Student: Which surface of the target does this binder cover? The target is a glutaredoxin-related protein from Bacteroidales: MIKVYSMPTCPDCEWVEKQIEGKSGYEIIDIGSHVRKLKEFLRLRDTDPAFDSARKRGAAGIPCFVLEDGRVTLIPEEAGLHSRPAGNGRFPEGASCSIDGSGC

The starting design is a 93-residue minibinder: QSPRQRRRRLLRQTVLIMFQVLIPVNRKAQSPVFRIVIRILRRAIRNLRQGRFRATRRLAREARRIVRRQPPSLQVLIDISLEIIEDLEILAQ

Predicted complex (target, then binder):
């Protein structure tokens, strides 16, 4: 069972959640639905090396995947999924805020 | 890790919860009361960064007073807001 820490309002999270529809082997954990799940994610984000770049950039680091062997990755392809295409889609690039609120 | 590192981590976590969780959740929920709470918490974070701890604590108390009066139908917004408020109270000691 791969855990997917997610928020429905995140476009990258929405993209991976659509791919998971109808598949077994994934558990979606909505960090915006319950503060206990949010705290669980923040503990990972604070300690796991997979977040080194996200912490430096001020990105939230979602979606986040905990693989069946316990390894943590922010790369959907390592979880058998596909990343959202970058560039000129209908959703604007750079819609996410930095962790310190800049760009909001 | 050192006390200063713990404070920096808590501040970064508080800002993340505010801007990446609370604001987007309320953007979907469209609660006018939580728009006010968010405005107060933004001011509290700004005062905290300026070292104005008494003002930060006052703003956190004001936000808590509003949040505590909200109905259970807004429990998710209540709980996320209380997490931020508790962090601000710790950071402003």
């Amino acid at each position: 069972m791969i855990k997917v820490y997610s928020m429905p309002t995140c476009p990258d999270c929405e993209w991976v959640e659509k791919q998971i529809e109808g598949k077994s082997g994934y558990e979606i954990i909505d960090i915006g639905s319950h503060v206990r799940k949010l705290k669980e994610f923040l503990r990972l984000r604070d300690t796991d090396p997979a977040f080194d770049s996200a912490r430096k950039r001020g990105a939230a680091g979602i979606p986040c995947f905990v693989l069946e062997d316990g390894r943590v990755t922010l790369i959907p392809e390592e979880a058998g999924l596909h990343s959202r295409p970058a560039g000129n889609g209908r959703f604007p690039e750079g819609a996410s805020c930095s962790i310190d609120g800049s760009g909001c | 890790q050192s006390p200063r590192q713990r404070r920096r981590r808590l501040l970064r976590q508080t800002v993340l919860i505010m801007f990446q969780v609370l604001i987007p959740v309320n953007r979907k929920a469209q609660s006018p009361v939580f728009r006010i709470v968010i405005r107060i918490l933004r001011r509290a974070i700004r005062n905290l960064r300026q070292g104005r701890f008494r003002a930060t604590r006052r703003l956190a108390r004001e936000a808590r007073r509003i949040v505590r009066r909200q109905p259970p139908s807004l429990q998710v917004l209540i709980d996320i807001s209380l997490e931020i408020i508790e962090d601000l109270e710790i950071l402003a000691q």

Tutor: Its first and fourth helices cover a hydrophobic patch formed by the target's Val35, Leu38 and Leu42, bordered by charged Lys39, Arg45 and Asp46. They also reach the target's loops around Thr9, Gly32 and Ile99. Every structure and effect on binding here is computed, with nothing measured. Each trial mutates the incumbent, the best design so far.

Student: Is binding preserved, improved or reduced following Gln20 to Asp, Val21 to Ile, Arg49 to Met and Glu83 to Asp?

Tutor: Reduced, by prediction, with no reliable placement of the binder. In the incumbent, Gln20 hydrogen-bonds to the backbone of target Ser98, Val21 rests on target Leu38, and Glu83 forms a salt bridge with target Lys39. Arg49 has no steady contact. The shorter aspartates may fall short of their partners, but no single mutation can be blamed.

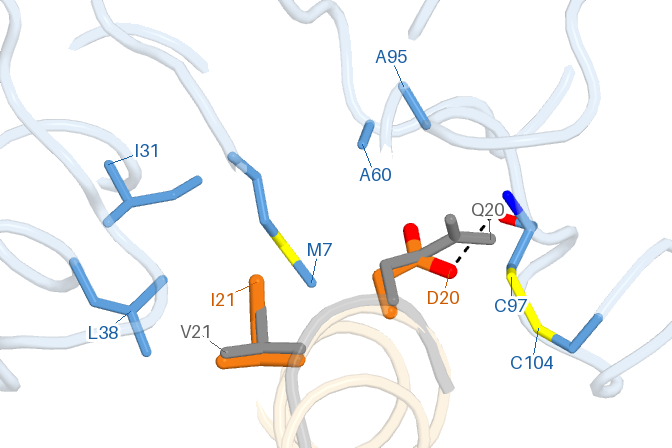
Gln20 to Asp and Val21 to Ile near target Leu38 and Ala60, with old side chains gray, new ones orange and target residues blue. Dashes in these pictures mark polar contacts in a single prediction; the text goes by what most predictions agree on, which may be fewer bonds.

Student: What's the effect of Phe19 to Asn, Leu48 to Ala, Ser73 to Asp and Glu83 to Ala?

Tutor: Negative, as modelled, and the pose is uncertain. Phe19 lies against target Asp100 in the incumbent, while Leu48 and Ser73 have no steady target partner. Alanine at 83 cannot form the salt bridge, which is one possible cost among several.

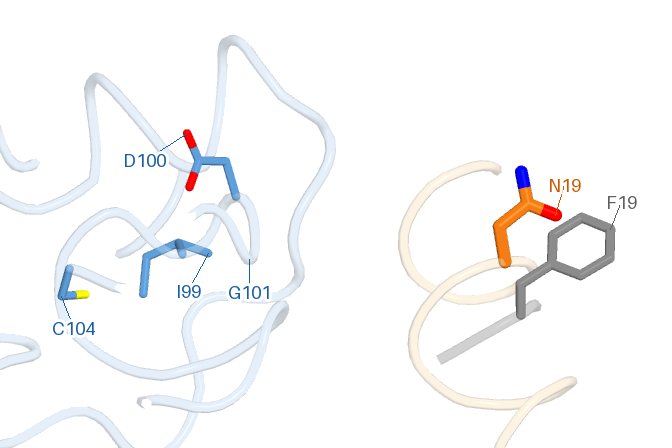
Phe19 to Asn beside target Ile99 and Asp100.

Student: So if I introduce Leu16 to Ile, Phe19 to Tyr, Ser81 to Thr and Ile85 to Leu, does binding go down?

Tutor: Yes, predicted binding drops, and no dependable pose emerges. Leu16 nestles against target Leu42, Arg45 and Ile99, where isoleucine's earlier branch might fit less well. Tyrosine also adds a hydroxyl at the position facing target Asp100. The other two positions lack steady contacts, but could matter indirectly.

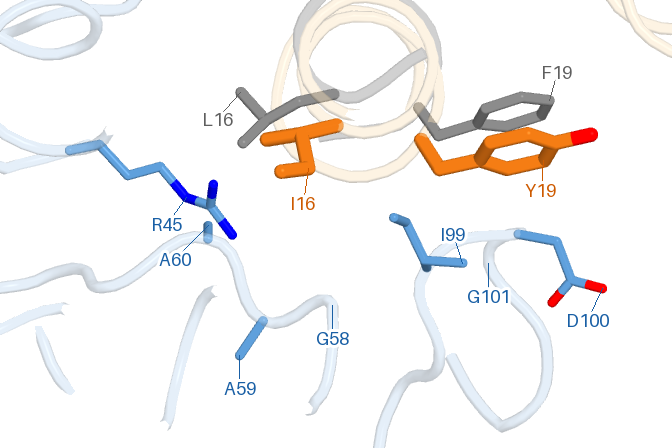
Leu16 to Ile and Phe19 to Tyr near target Arg45, Ile99 and Asp100.

Student: Would swapping the incumbent for the Val67 to Ala variant improve our hit?

Tutor: No, a predicted setback, with the binder's placement in doubt. Val67, in the third helix, has no steady target contact, so the interface doesn't explain it. A smaller side chain might loosen the binder's own packing.

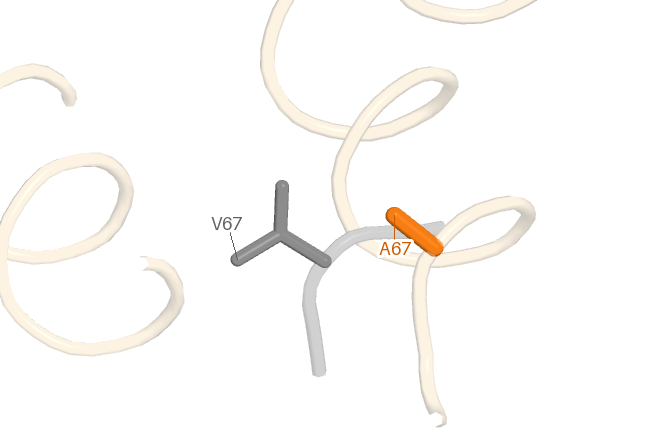
Val67 to Ala laid onto the incumbent's pose, with no target residue close enough to draw.

Student: Does combining Val15 to Phe, Ile17 to Arg, Val76 to Asn and Ile80 to His tend to improve or spoil binding?

Tutor: It is expected to spoil it badly, and gives no trustworthy pose. Ile17 covers target Leu38 and Leu42, probably an awkward place for a charge. The trial also alters Val15 against target Ile99 and Asp100, Val76 against target Ser33, and Ile80, which grazes target Gly32.

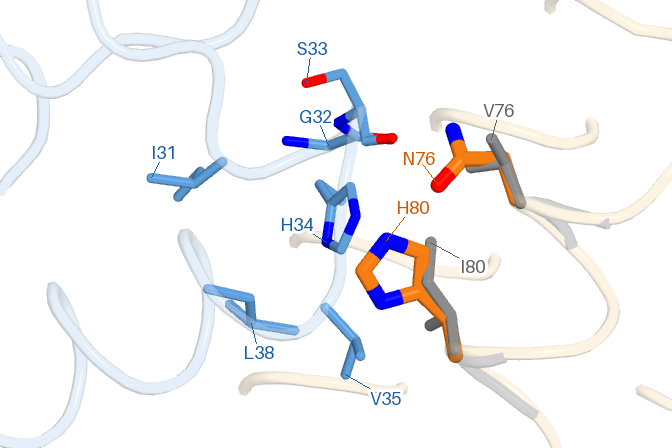
Val76 to Asn and Ile80 to His laid onto the incumbent's pose, near target Gly32, Ser33 and Val35.

Student: Is binding preserved, improved or reduced after Leu16 to Ser alone?

Tutor: Reduced in the prediction, with no settled pose. Small, polar serine probably cannot replace leucine's packing against target Leu42, Arg45 and Ile99, and it is also less favorable in a helix.

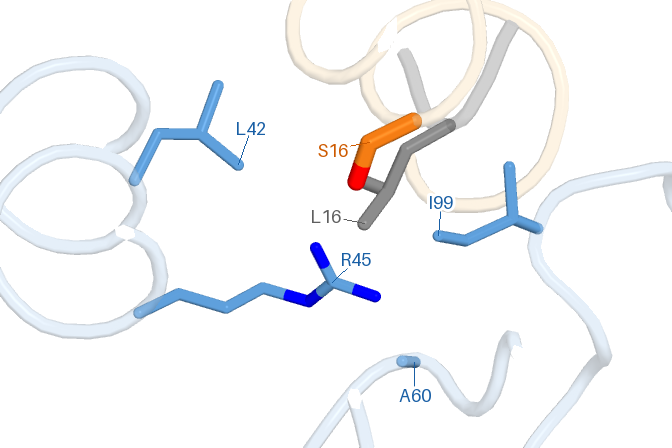
Leu16 to Ser near target Leu42, Arg45 and Ile99.

Student: What's the effect of Val76 to Thr?

Tutor: Negative, as computed. Val76, in the fourth helix, sits against target Ser33. Threonine keeps the shape but trades a methyl for a hydroxyl, which suggests nonpolar character matters here. The variant's pose is too uncertain to say more.

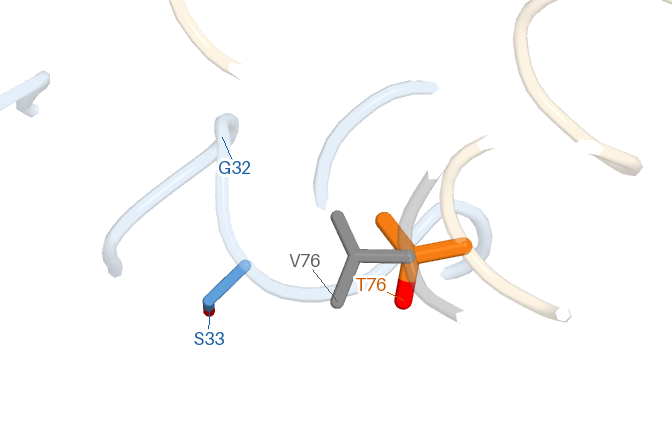
Val76 to Thr beside target Gly32 and Ser33.

Student: If I introduce Pro24 to His, does binding go down?

Tutor: No, predicted binding goes up sharply, and this becomes the incumbent. Proline only touches target Thr9, whereas histidine also hydrogen-bonds to it and reaches target Met7. Removing proline may let the first helix adopt a more regular shape as well.

The pose shifts, too. Binder Arg9 leaves target Asp46 and hydrogen-bonds to the backbone of target Arg55, a residue that binder Leu10 now touches. Binder Gln13 trades target Leu42 for a hydrogen bond to target Arg45, while binder Leu16 loses contact with that arginine. The gain may therefore be spread along the helix.

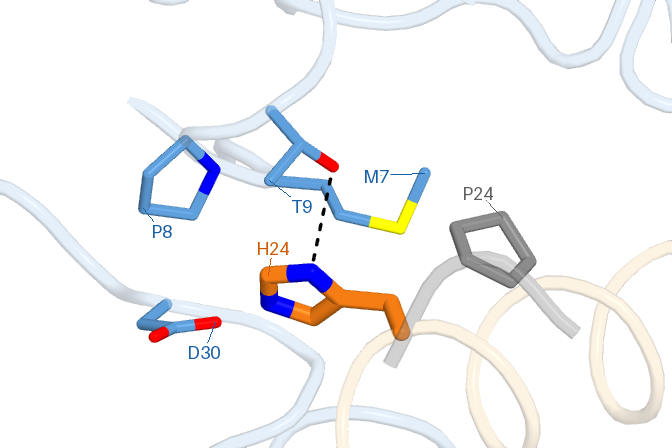
Pro24 to His near target Met7, Pro8 and Thr9.

Student: Would a variant with Thr14 to Asp, Phe19 to Leu, His24 to Asn and Arg69 to Gln improve on that incumbent?

Tutor: Yes, a predicted improvement, and all four carry forward. Asn24 keeps the contact with target Met7 and the hydrogen bond to target Thr9, and adds bonds to the backbones of target Pro8 and Cys104. Its amide can both donate and accept, which suits exposed loop backbone. Binder Gln20 also gains contact with target Cys104.

Asp14 stays on target Leu42 but brings a like charge near target Asp46. Positions 19 and 69 have no steady contact before or after. Asn24 is a plausible contributor, though this trial doesn't isolate it.

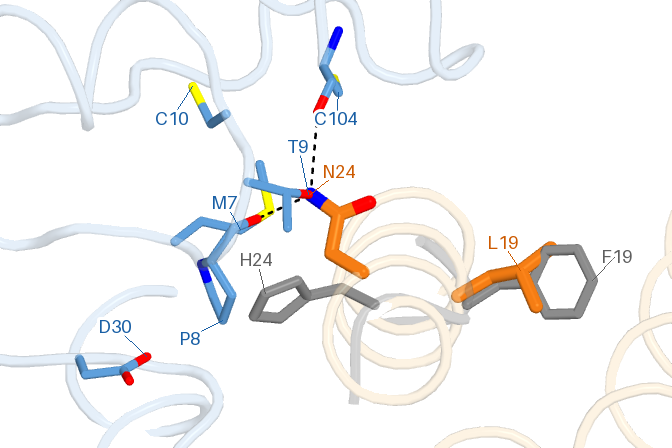
His24 to Asn and Phe19 to Leu, with target Met7, Pro8, Thr9 and Cys104.

Student: Does Arg27 to Glu tend to improve or spoil binding?

Tutor: It seems to do neither in the prediction, so Arg27 stays. Glutamate loses arginine's packing against target Thr9 but still hydrogen-bonds to it. That neutral partner apparently accepts either charge.

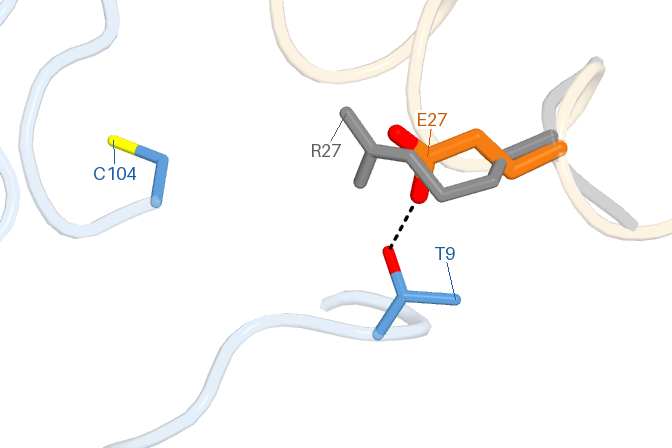
Arg27 to Glu near target Thr9 and Cys104.

Student: Is binding preserved, improved or reduced following Asp14 to Ile, Met18 to Gln, Val25 to Thr and Asp79 to Met?

Tutor: Greatly reduced, as modelled, without a reliable pose. Met18 covers target Leu38 and Leu42, and Val25 meets target Gly32, so making both more polar may weaken the packing. Any relief from removing Asp14's charge is hidden, as is the effect of replacing Asp79 beside target Val35.

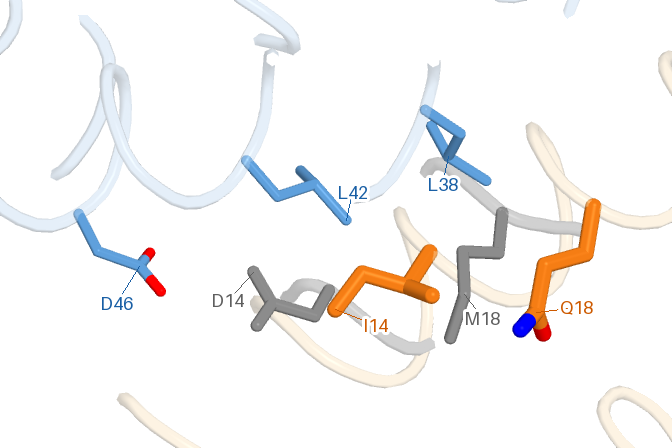
Asp14 to Ile and Met18 to Gln near target Leu38, Leu42 and Asp46.

Student: Briefly, what's the effect of Ile17 to Gln, Asn24 to Trp, Lys28 to Trp and Ile80 to Phe?

Tutor: Strongly negative, by prediction, and the binder cannot be placed with confidence. Glutamine puts a polar group where Ile17 fits among target Leu42, Arg45, Ala60 and Ile99. Tryptophan is unlikely to reproduce Asn24's hydrogen bonds. Large rings may also crowd target Thr9 at position 28, and target Val35 and Leu38 at position 80.

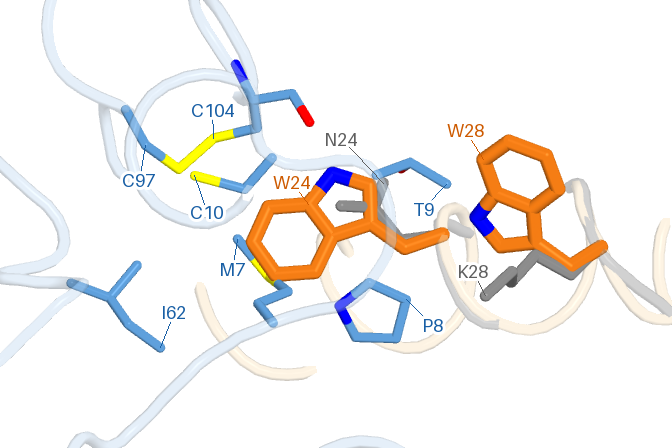
Asn24 to Trp and Lys28 to Trp laid onto the incumbent's pose, near target Met7, Pro8 and Thr9.

Student: So if I introduce Asp79 to Glu, does binding go down?

Tutor: No, it is predicted to hold steady, and the incumbent stays. Both acids lie against target Val35, so the extra length seems tolerated. Binder Leu10 picks up a contact with target Asp46, without evident benefit.

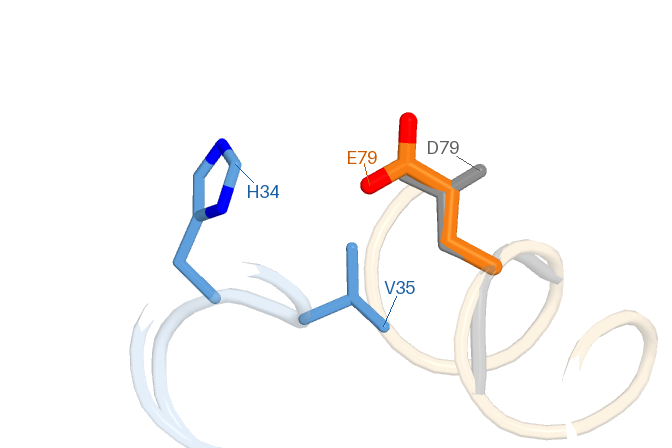
Asp79 to Glu beside target His34 and Val35.

Student: Would swapping in Val15 to Ile, Val21 to Phe, Glu62 to Lys and Glu83 to Asp improve our hit?

Tutor: No, a large predicted setback. Val21 fits against target Met7, Ile31 and Leu38. Phenylalanine loses the first and spreads across target Gly32 through Val35. Asp83 keeps the salt bridge but loses target Val35, and positions 15 and 62 make no steady contact.

Elsewhere, binder Arg9 loses its bond to target Arg55, and binder Asp14 leaves target Leu42. The ring may be levering the helix out of place, though the other mutations could contribute. Touching more residues need not mean a better fit.

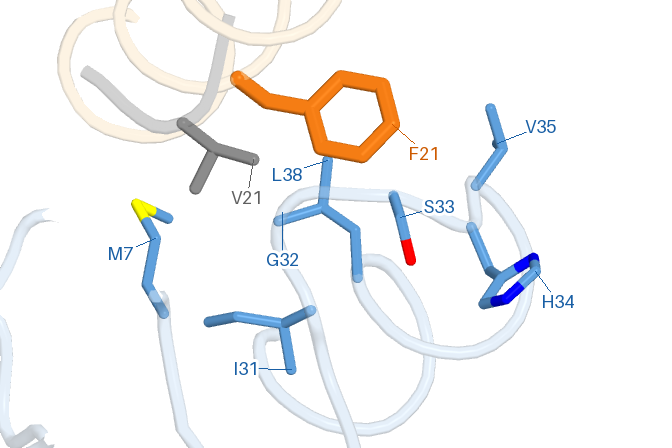
Val21 to Phe among target Met7, Ile31, Val35 and Leu38.

Student: Does Val21 to Asp by itself tend to improve or spoil binding?

Tutor: It is predicted to spoil it severely, leaving no credible pose. A carboxylate facing target Met7, Ile31 and Leu38 would shed water with no charged partner to compensate, which is the likely cost.

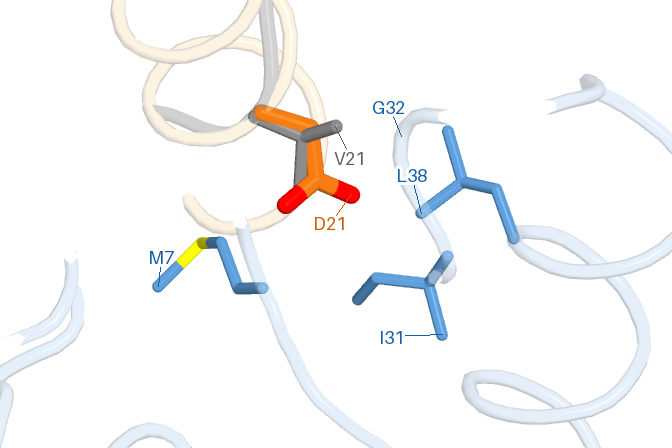
Val21 to Asp laid onto the incumbent's pose, near target Met7, Ile31 and Leu38.

Student: Is binding preserved, improved or reduced with Leu11 to Arg, Gln13 to Arg, Leu16 to Ile and Glu83 to Asp?

Tutor: Much reduced, as computed, with the pose unresolved. Gln13 hydrogen-bonds to target Arg45 and the backbone of target Arg55, so another arginine could be repelled there. Leu11 has no steady contact, but reshaping Leu16 against target Ile99 and shortening Glu83 may add to the loss.

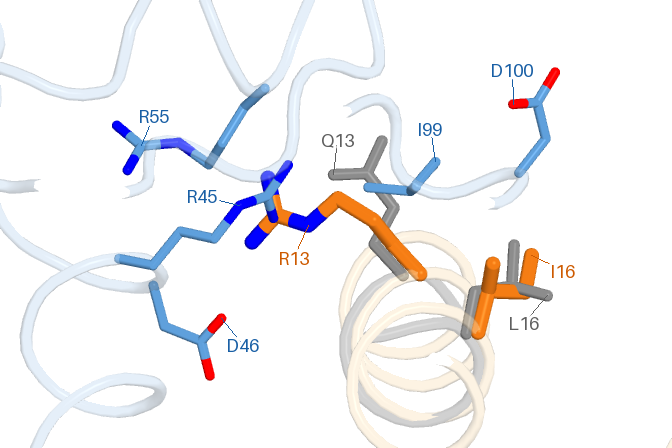
Gln13 to Arg and Leu16 to Ile laid onto the incumbent's pose, near target Arg45, Arg55 and Ile99.

Student: And the effect of Gln13 to Phe alone?

Tutor: Negative, by prediction. The ring still touches target Ile99 but loses both hydrogen bonds. Binder Arg9 also loses its bond to target Arg55, and binder Gln20 leaves target Gly101. New contacts from binder Val25 and Lys28 to target Pro8 apparently don't compensate.

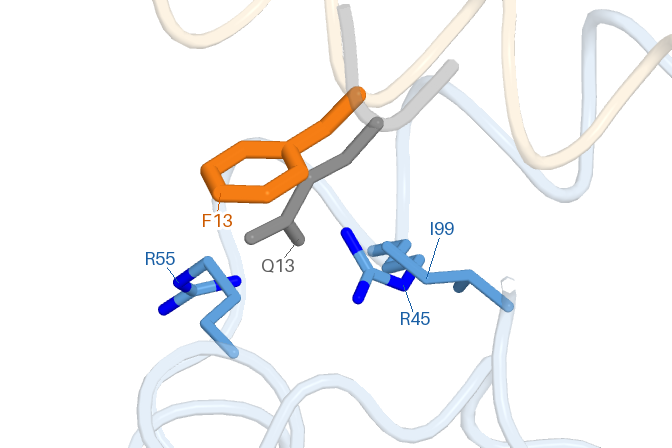
Gln13 to Phe near target Arg45, Arg55 and Ile99.

Student: If I introduce Arg6 to Lys, Leu10 to Met, Val21 to Glu and Asn24 to Asp, does binding go down?

Tutor: Yes, modelled binding drops steeply, and the placement is unreliable. The first two are conservative changes near target Arg55. Glu21 again puts an acid against the hydrophobic patch, and Asp24 gives up the amide's hydrogen-bond donor. Those two are the likelier causes, though neither is isolated.

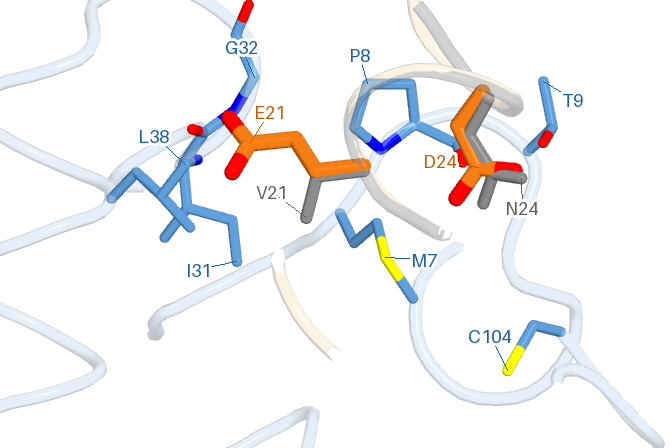
Val21 to Glu and Asn24 to Asp laid onto the incumbent's pose, near target Met7, Thr9 and Leu38.

Student: Would swapping the incumbent for the Leu10 to Glu variant improve our hit?

Tutor: No, it's predicted to be a lateral change, so Leu10 stays. Leucine leans on target Arg55, but glutamate settles against the like-charged target Asp46 instead. Binder Arg6 moves away from target Arg55, easing a possible repulsion, while binder Ile17 loses target Ala60. These effects may roughly cancel.

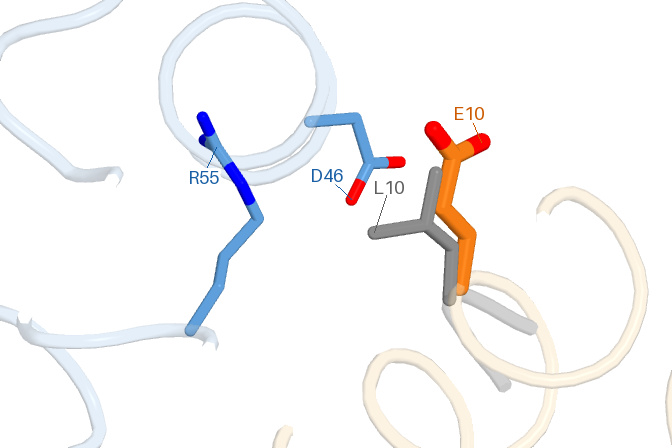
Leu10 to Glu near target Asp46 and Arg55.

Student: Which design comes out best overall?

Tutor: The one carrying Thr14 to Asp, Phe19 to Leu, Pro24 to Asn and Arg69 to Gln. It has a confidently modelled interface and is predicted to bind far better than the start: QSPRQRRRRLLRQDVLIMLQVLINVNRKAQSPVFRIVIRILRRAIRNLRQGRFRATRRLAREARRIVRQQPPSLQVLIDISLEIIEDLEILAQ

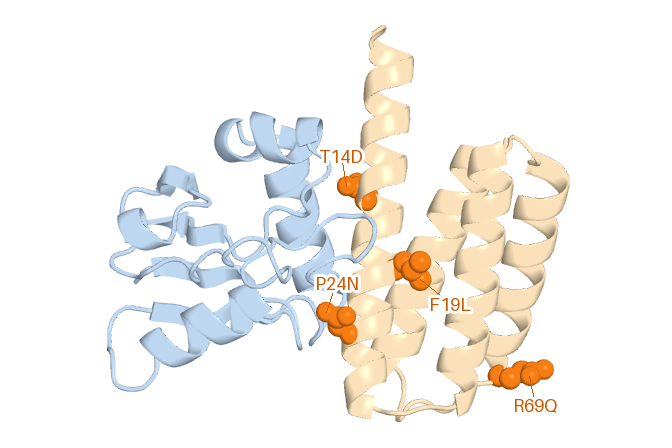
The whole final complex, with the target pale blue, the binder pale orange and side chains that differ from the start as orange spheres.

Student: So what does this target want from a binder?

Tutor: The predictions favor a nonpolar center, with binder Ile17, Met18 and a compact Val21 covering the target from Leu42 across Leu38 to Met7 and Ile31. Binder Leu16 on target Ile99 and binder Val76 on target Ser33 also fare better than the polar replacements tried. Binder Ile80 and Glu83 cover target Val35, with the acid pairing with target Lys39, although neither is tested alone.

On either side, they favor neutral hydrogen-bonding side chains: Gln13 for target Arg45 and the backbone of target Arg55, and asparagine or histidine in place of proline at binder position 24 for the target's Thr9 loop. Binder positions 10, 27 and 79 tolerate glutamate without gain.

They argue against an acid at binder position 21, phenylalanine at 13, and trimming Val67 to alanine despite its lack of target contact. More tentatively, because the evidence comes from combined mutations, they disfavor arginine at 13 or 17 and very bulky rings at 21 or 24.